Tuning a minibinder against the Brochothrix protein BTBSAS_90085

The target is BTBSAS_90085, a UPF0342 protein from Brochothrix. Its site is mostly helical, with one short loop, and mixes hydrophobic side chains with glutamines and glutamates.

Target sequence: MAENLYDIANNLESNLRQSEQYNELKNAYQVVKDTPASQELFDKFRMIQLELQQKQMQGQEITETEVEAAQKLAQEVQGNEHISALIESEQRMSVVINDLNEIITGPLRDLYQDEAPKA

Starting binder, 66 residues: SRRERRLRRDLQRLLAALNEKEGVPGRRRSRYAFLAFLTEYPRVDDDEEIERVLARAIEIAREDRR

In silico complex, binder last:
Amino acid sequence: MAENLYDIANNLESNLRQSEQYNELKNAYQVVKDTPASQELFDKFRMIQLELQQKQMQGQEITETEVEAAQKLAQEVQGNEHISALIESEQRMSVVINDLNEIITGPLRDLYQDEAPKA
Amino acid sequence: SRRERRLRRDLQRLLAALNEKEGVPGRRRSRYAFLAFLTEYPRVDDDEEIERVLARAIEIAREDRR
Repeated sequence: MAENLYDIANNLESNLRQSEQYNELKNAYQVVKDTPASQELFDKFRMIQLELQQKQMQGQEITETEVEAAQKLAQEVQGNEHISALIESEQRMSVVINDLNEIITGPLRDLYQDEAPKA
Repeated sequence: SRRERRLRRDLQRLLAALNEKEGVPGRRRSRYAFLAFLTEYPRVDDDEEIERVLARAIEIAREDRR
């Protein structure tokens, strides 16, 4: 009973949209979007991470003041139930996506295993 | 303080791991790793605990299933 790959992929998409992980993420994201104080805090946390990542890429040192600011925002984020739920649901969704990606890429990994970069 | 300087260097190591995969900064997994690192980093110098926290955050950041 072989279906073509794109019919199988469309069924996967449909099931993913019905999954607990996707709906948890969708709902958590909507709650943050609908809560201005939470959205502002989330945006600050997102921005400080991006800024620090850019500084690292450019070879610039992270200052102690920046570390303190990041820690303060992290504590505020951890205390915000909406943002915490969003970040946790993002992690759970990413696990699912990574697992699916490993399955899909398996045939190519098997074919090229002697060239694999992994230890 | 000495702990604060070490924290800064360990944070730079995590940021390097987050940047190691070219692409969109602030990926959802990297937010979880970033938050976990900042909130779990020990308040006192404890080499084993620090290494465990850093290693876990980097593992999460790489989306690795080792």

All structures and effects on binding described here are predicted by computer, not measured in a laboratory. Each candidate is made from, and compared with, the parent sequence, meaning the best design so far. Mutations always refer to the binder.

What does R28F do, given that Arg28, in binder helix 2, rests against target Glu90?

Result: The modelled interface improves greatly, and R28F enters the parent sequence. Phe28 keeps the Glu90 contact and adds target Leu25, Met93 and Ser94. The ring probably covers a hydrophobic patch that suited the charged arginine poorly.

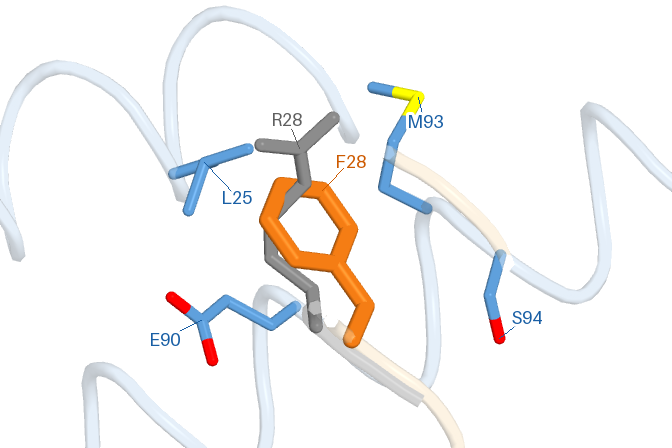
R28F, with the old side chain gray, the new one orange, and target Leu25, Glu90, Met93 and Ser94 blue. The close-ups each come from a single predicted structure, whose polar contacts are dashed; the discussion ignores those that don't recur across predictions.

Arg8, in binder helix 1, lies along target Ile62, Thr63, Glu64 and Val67. What follows from R8A?

Result: The modelled interface is about the same, so the parent stays. Ala8 only grazes Ile62 and Val67, but binder Ser1, Glu4 and Arg5 pick up target Glu64, which may compensate.

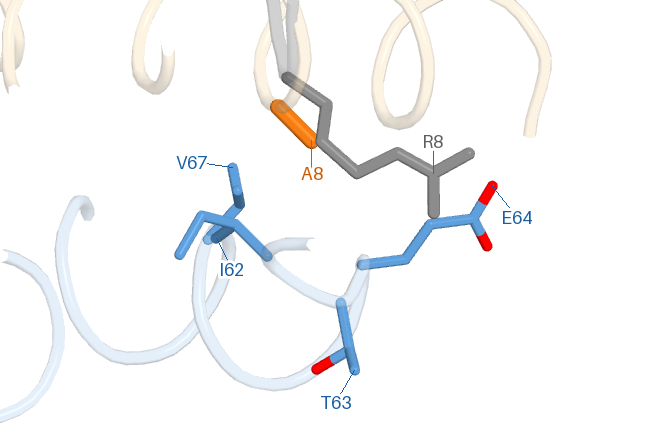
R8A beside target Ile62, Thr63, Glu64 and Val67.

Asn19, in binder helix 1, hydrogen-bonds to target Gln53 and Gln56, including the Gln53 backbone, and touches Met57. How does N19S fare?

Result: The modelled interface deteriorates. Ser19 retains only the Met57 contact. Serine is also polar, but seems too short to reproduce the amide's hydrogen bonds.

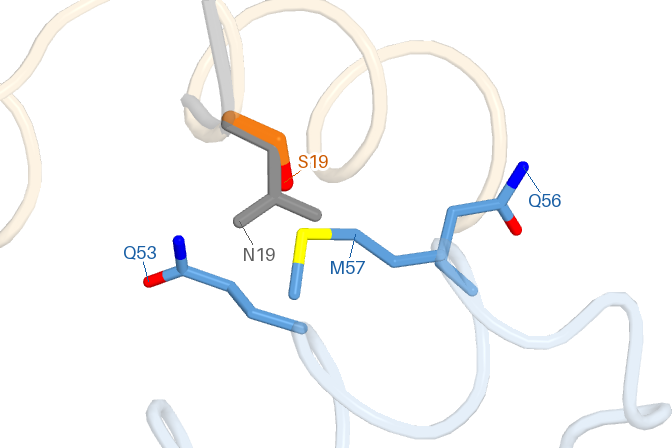
N19S with target Gln53, Gln56 and Met57.

Arg31, in binder helix 2, lies against target Phe42, Phe45 and Ile87 and forms a salt bridge with Glu90. What happens with R31E?

Result: Reversing the charge makes the modelled interface deteriorate. Glu31 touches Phe42 but loses Phe45 and Ile87, and its negative charge sits near Glu90. Arginine probably serves twice here, packing with its long stem and pairing with its positive tip.

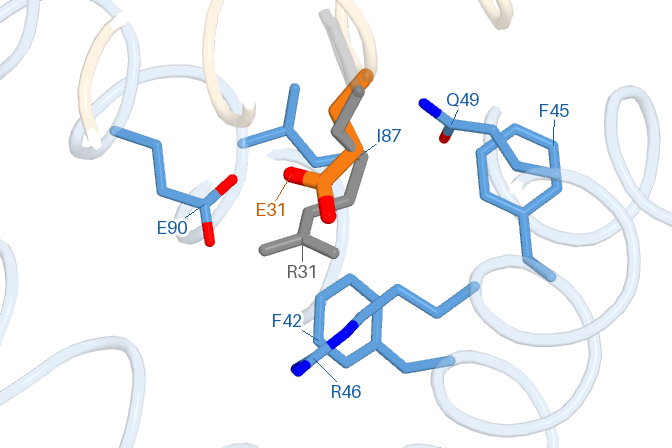
R31E among target Phe42, Phe45, Ile87 and Glu90.

Leu7 and Leu11, in binder helix 1, both touch target Val67. What is the effect of L7D/L11F?

Result: The modelled interface deteriorates sharply, and no reliable binding arrangement emerges. A charge beside a hydrophobic valine, crowding by the larger ring, or both could be responsible.

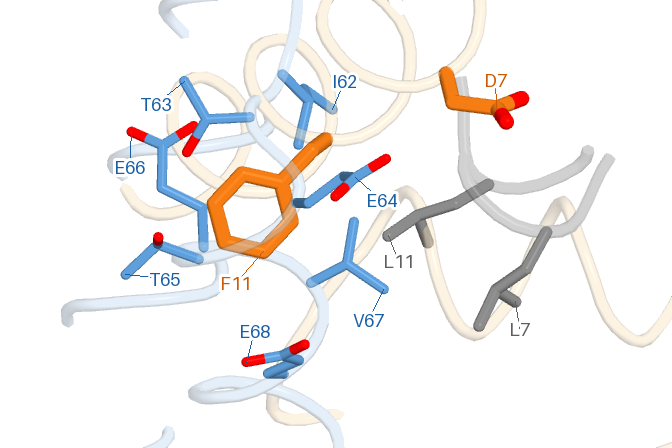
L7D/L11F laid onto the parent's pose, near target Ile62, Glu64, Val67 and Glu68.

Phe34, in binder helix 2, nestles against target Phe45, Gln49 and Leu52. Where does F34N lead?

Result: The modelled interface deteriorates severely, and the binder cannot be placed with confidence. A small polar amide is probably a poor substitute for a ring between hydrophobic side chains.

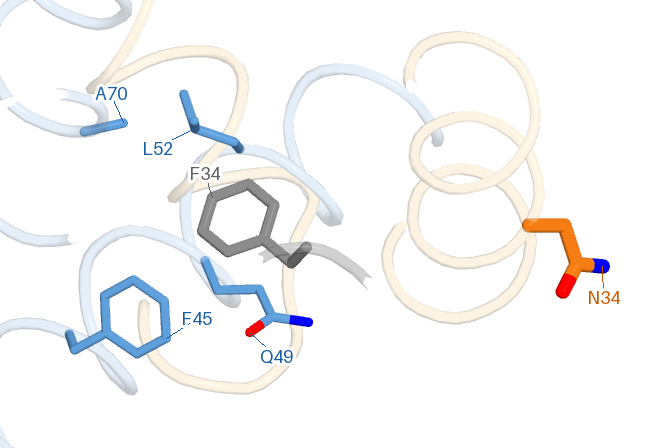
F34N superimposed on the parent's pose, with target Phe45, Gln49 and Leu52.

What about L15K, where Leu15 of binder helix 1 contacts target Leu52, Gln53, Gln56 and Ile62?

Result: There is a large deterioration in the modelled interface, leaving no trustworthy pose to inspect. The likely cost is pushing a charge into a partly hydrophobic niche, away from water.

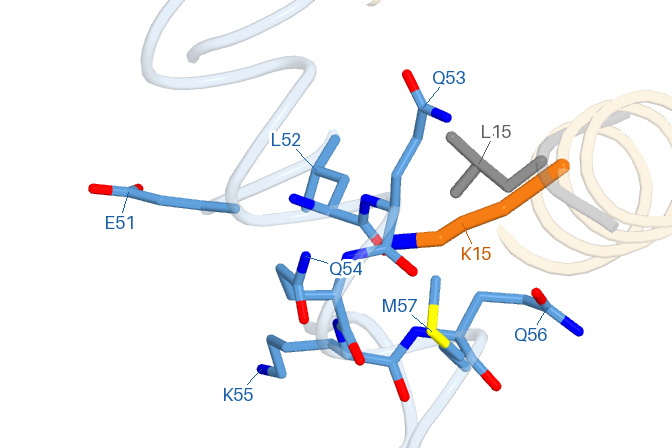
L15K laid onto the parent's pose, beside target Leu52, Gln53 and Gln56.

Binder Leu15 occupies that niche, while Asn19 hydrogen-bonds to target Gln53 and Gln56. How does the candidate L15V/N19H compare?

Result: Its modelled interface deteriorates. Val15 keeps target Leu52, Gln53 and Gln56 but loses Ile62, and His19 touches only target Met57. The missing hydrogen bonds echo N19S, though the shorter valine may share the blame.

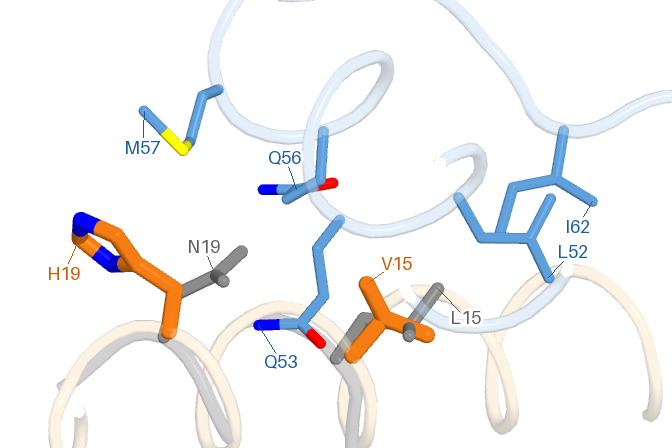
L15V/N19H with target Leu52, Gln53, Gln56, Met57 and Ile62.

Glu4, in binder helix 1, sits near the like charges of target Glu64 and Glu68. What comes of E4K?

Result: The modelled interface holds level, and the mutation is not kept. Lys4 does form a salt bridge with Glu68, but such a pair near a helix end may be too exposed to water to matter much.

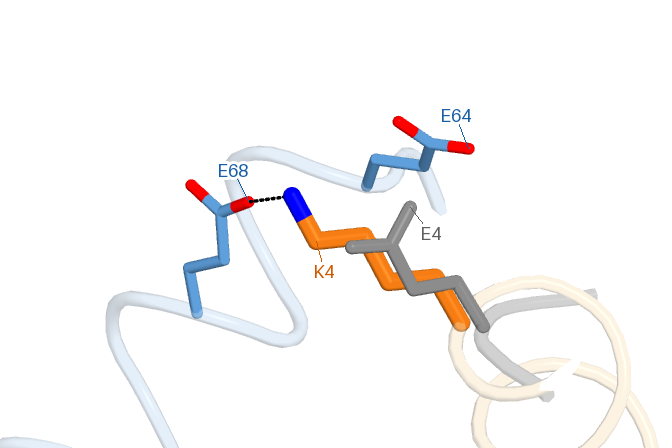
E4K beside target Glu64 and Glu68.

In binder helix 2, Arg29 brushes target Gln91 and Ser94, while Phe34 meets target Phe45, Gln49 and Leu52. What does R29E/F34V do?

Result: The modelled interface deteriorates greatly. Glu29 touches Ser94, and Val34 keeps only Gln49. Binder Pro25 moves from target Ile97 to Gln53 and Met57, suggesting a rearrangement. Losing the ring is a plausible cause, although this candidate does not separate the mutations.

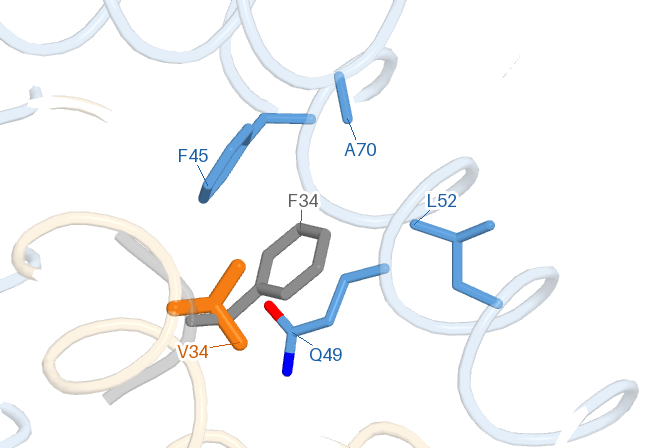
F34V with target Phe45, Gln49, Leu52 and Ala70.

Thr39, in binder helix 2, contacts target Ala74 and Gln78. How does T39L fare?

Result: Little changes in the modelled interface, and the parent stands. Leu39 keeps both contacts and adds target Gln75, so an extra contact need not bring a predicted gain.

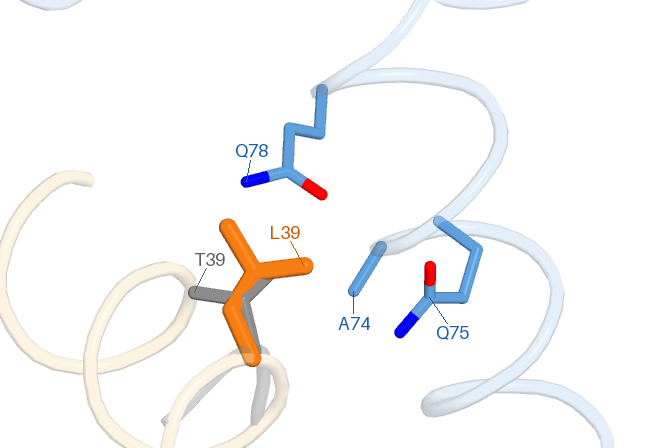
T39L beside target Ala74, Gln75 and Gln78.

What happens when F34T replaces the binder ring that lies against target Phe45, Gln49 and Leu52?

Result: The modelled interface deteriorates steeply. Thr34 reaches only Gln49, as valine did. With no second mutation involved, this supports the inference that packing against Phe45 and Leu52 anchors the binder.

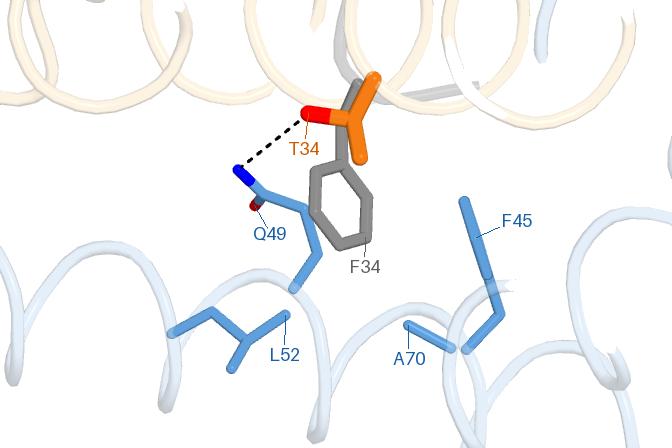
F34T with target Phe45, Gln49, Leu52 and Ala70.

Binder Lys21 lies in a loop without lasting target contact, and binder Thr39 touches target Ala74 and Gln78. What is the effect of K21Q/T39V?

Result: The modelled interface improves, and both mutations join the parent sequence. Gln21 has no persistent partner, and Val39 touches the same residues as threonine, so the contacts do not explain the gain. Swapping a hydroxyl for a methyl may suit Ala74, but neither mutation can be credited alone.

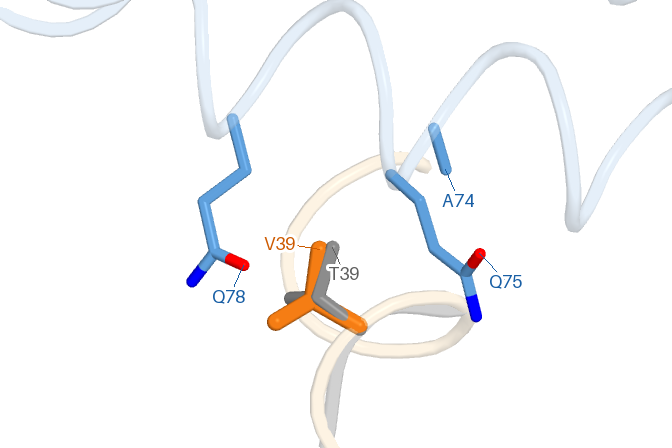
T39V beside target Ala74, Gln75 and Gln78.

In binder helix 1, Glu4 is near target Glu64, and Leu18 leans on target Gln53. What follows from E4S/L18M?

Result: The modelled interface is essentially unchanged, and neither mutation is kept. Ser4 hydrogen-bonds to Glu64, and Met18 reaches target Gln49 as well as Gln53. Binder Ser30 loses its backbone hydrogen bond to Gln49, perhaps offsetting these additions.

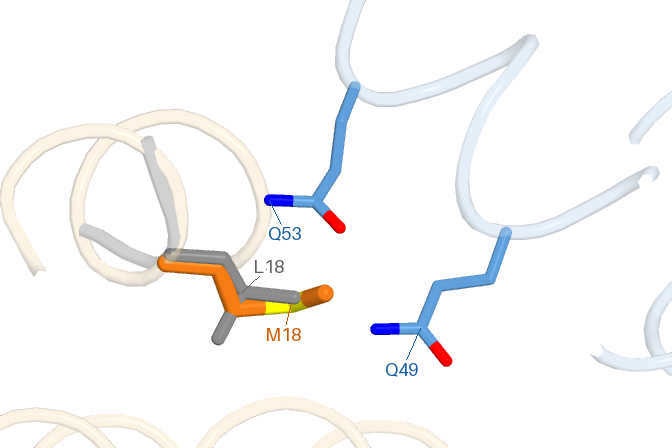
L18M with target Gln49 and Gln53.

Binder Leu18 touches target Gln53, while Leu35, in binder helix 2, sits among target Phe45, Ala74, Val77 and Ile87. Where does L18K/L35K lead?

Result: The modelled interface deteriorates drastically, with no dependable placement of the binder. Burying Lys35 in a hydrophobic pocket is the likelier cause, though Lys18 may contribute.

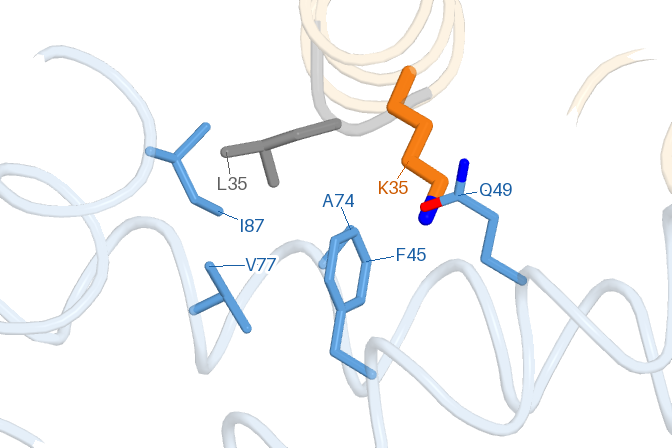
L35K laid onto the parent's pose, among target Phe45, Ala74, Val77 and Ile87.

Pro42, in binder helix 2, just skims target Gln71. What does P42A do?

Result: The modelled interface stays much as it was, and proline remains. Ala42 makes similarly faint contact with target Gln75, suggesting a peripheral position.

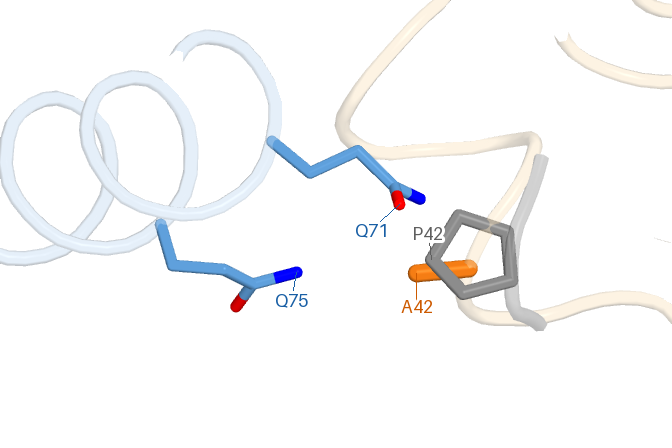
P42A near target Gln71 and Gln75.

Binder Phe34 contacts target Phe45, Gln49 and Leu52, and binder Val39 contacts target Ala74 and Gln78. How does F34H/V39A compare?

Result: This candidate's modelled interface deteriorates greatly. Ala39 keeps both partners, whereas His34 holds only Gln49. Histidine is aromatic but probably too small and polar to replace phenylalanine, although an effect of V39A cannot be excluded.

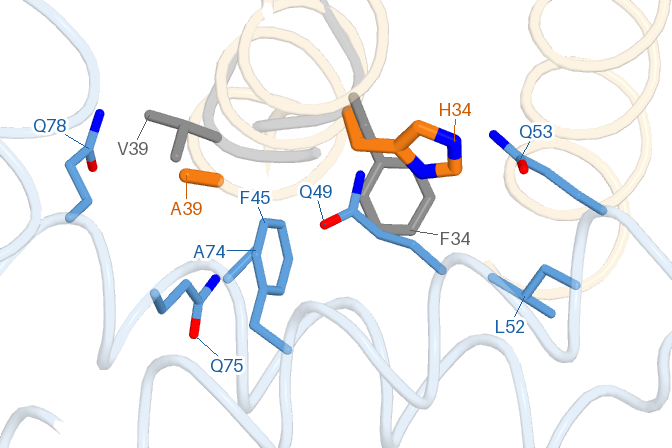
F34H/V39A with target Phe45, Gln49, Leu52, Ala74 and Gln78.

What does E4S do by itself, given that binder Glu4 lies near the negative charge of target Glu64?

Result: The modelled interface shows no appreciable change, so the parent is retained. Ser4 hydrogen-bonds to Glu64. As with E4K, relieving this repulsion appears to count for little.

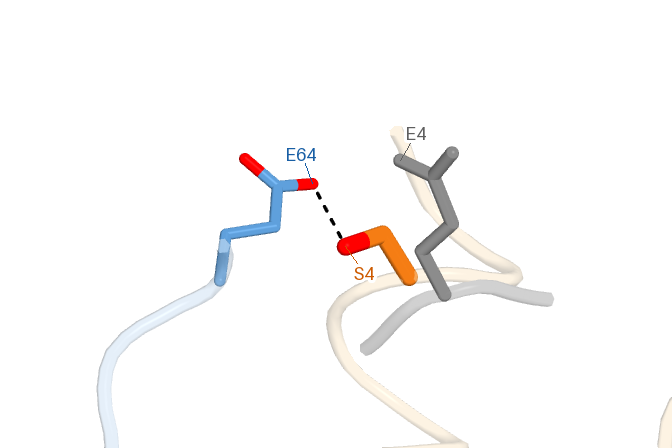
E4S beside target Glu64.

The best design overall carries R28F/K21Q/T39V. Its modelled interface is confidently predicted and greatly improved over the start.

Final sequence: SRRERRLRRDLQRLLAALNEQEGVPGRFRSRYAFLAFLVEYPRVDDDEEIERVLARAIEIAREDRR

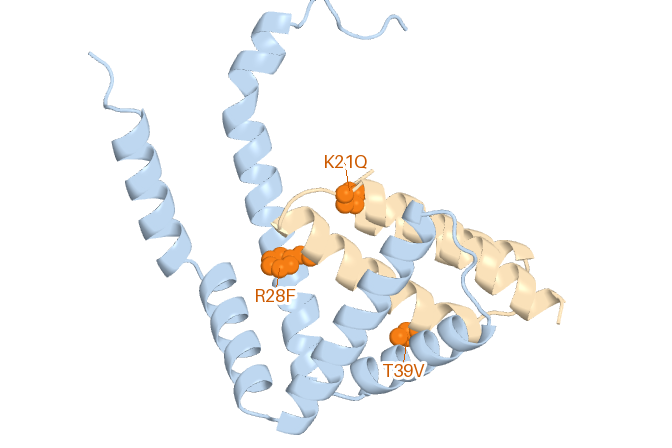
The final complex, with the target pale blue, the binder pale orange and the side chains of R28F/K21Q/T39V as orange spheres.

Against this target, the predictions favor a largely hydrophobic face on binder helix 2. Phe28 covers the patch around target Leu25 and Met93, Phe34 spans target Phe45 and Leu52, and Leu35 fills the pocket lined by target Phe45, Ala74, Val77 and Ile87. Binder position 31 prefers arginine to glutamate, probably because it both packs and pairs with target Glu90. Valine at binder position 39 is favored in combination with glutamine at 21.

On binder helix 1, the predictions favor leucine at 15 and an asparagine at 19 that hydrogen-bonds to target Gln53 and Gln56. The binder leucines at 7 and 11 are best left in place, while positions 4, 8 and 42 tolerate the substitutions tried without predicted gain. The changes to avoid are smaller or more polar side chains at 34, a negative charge at 31, loss of the amide at 19, and new charges where binder leucines meet hydrophobic target surface.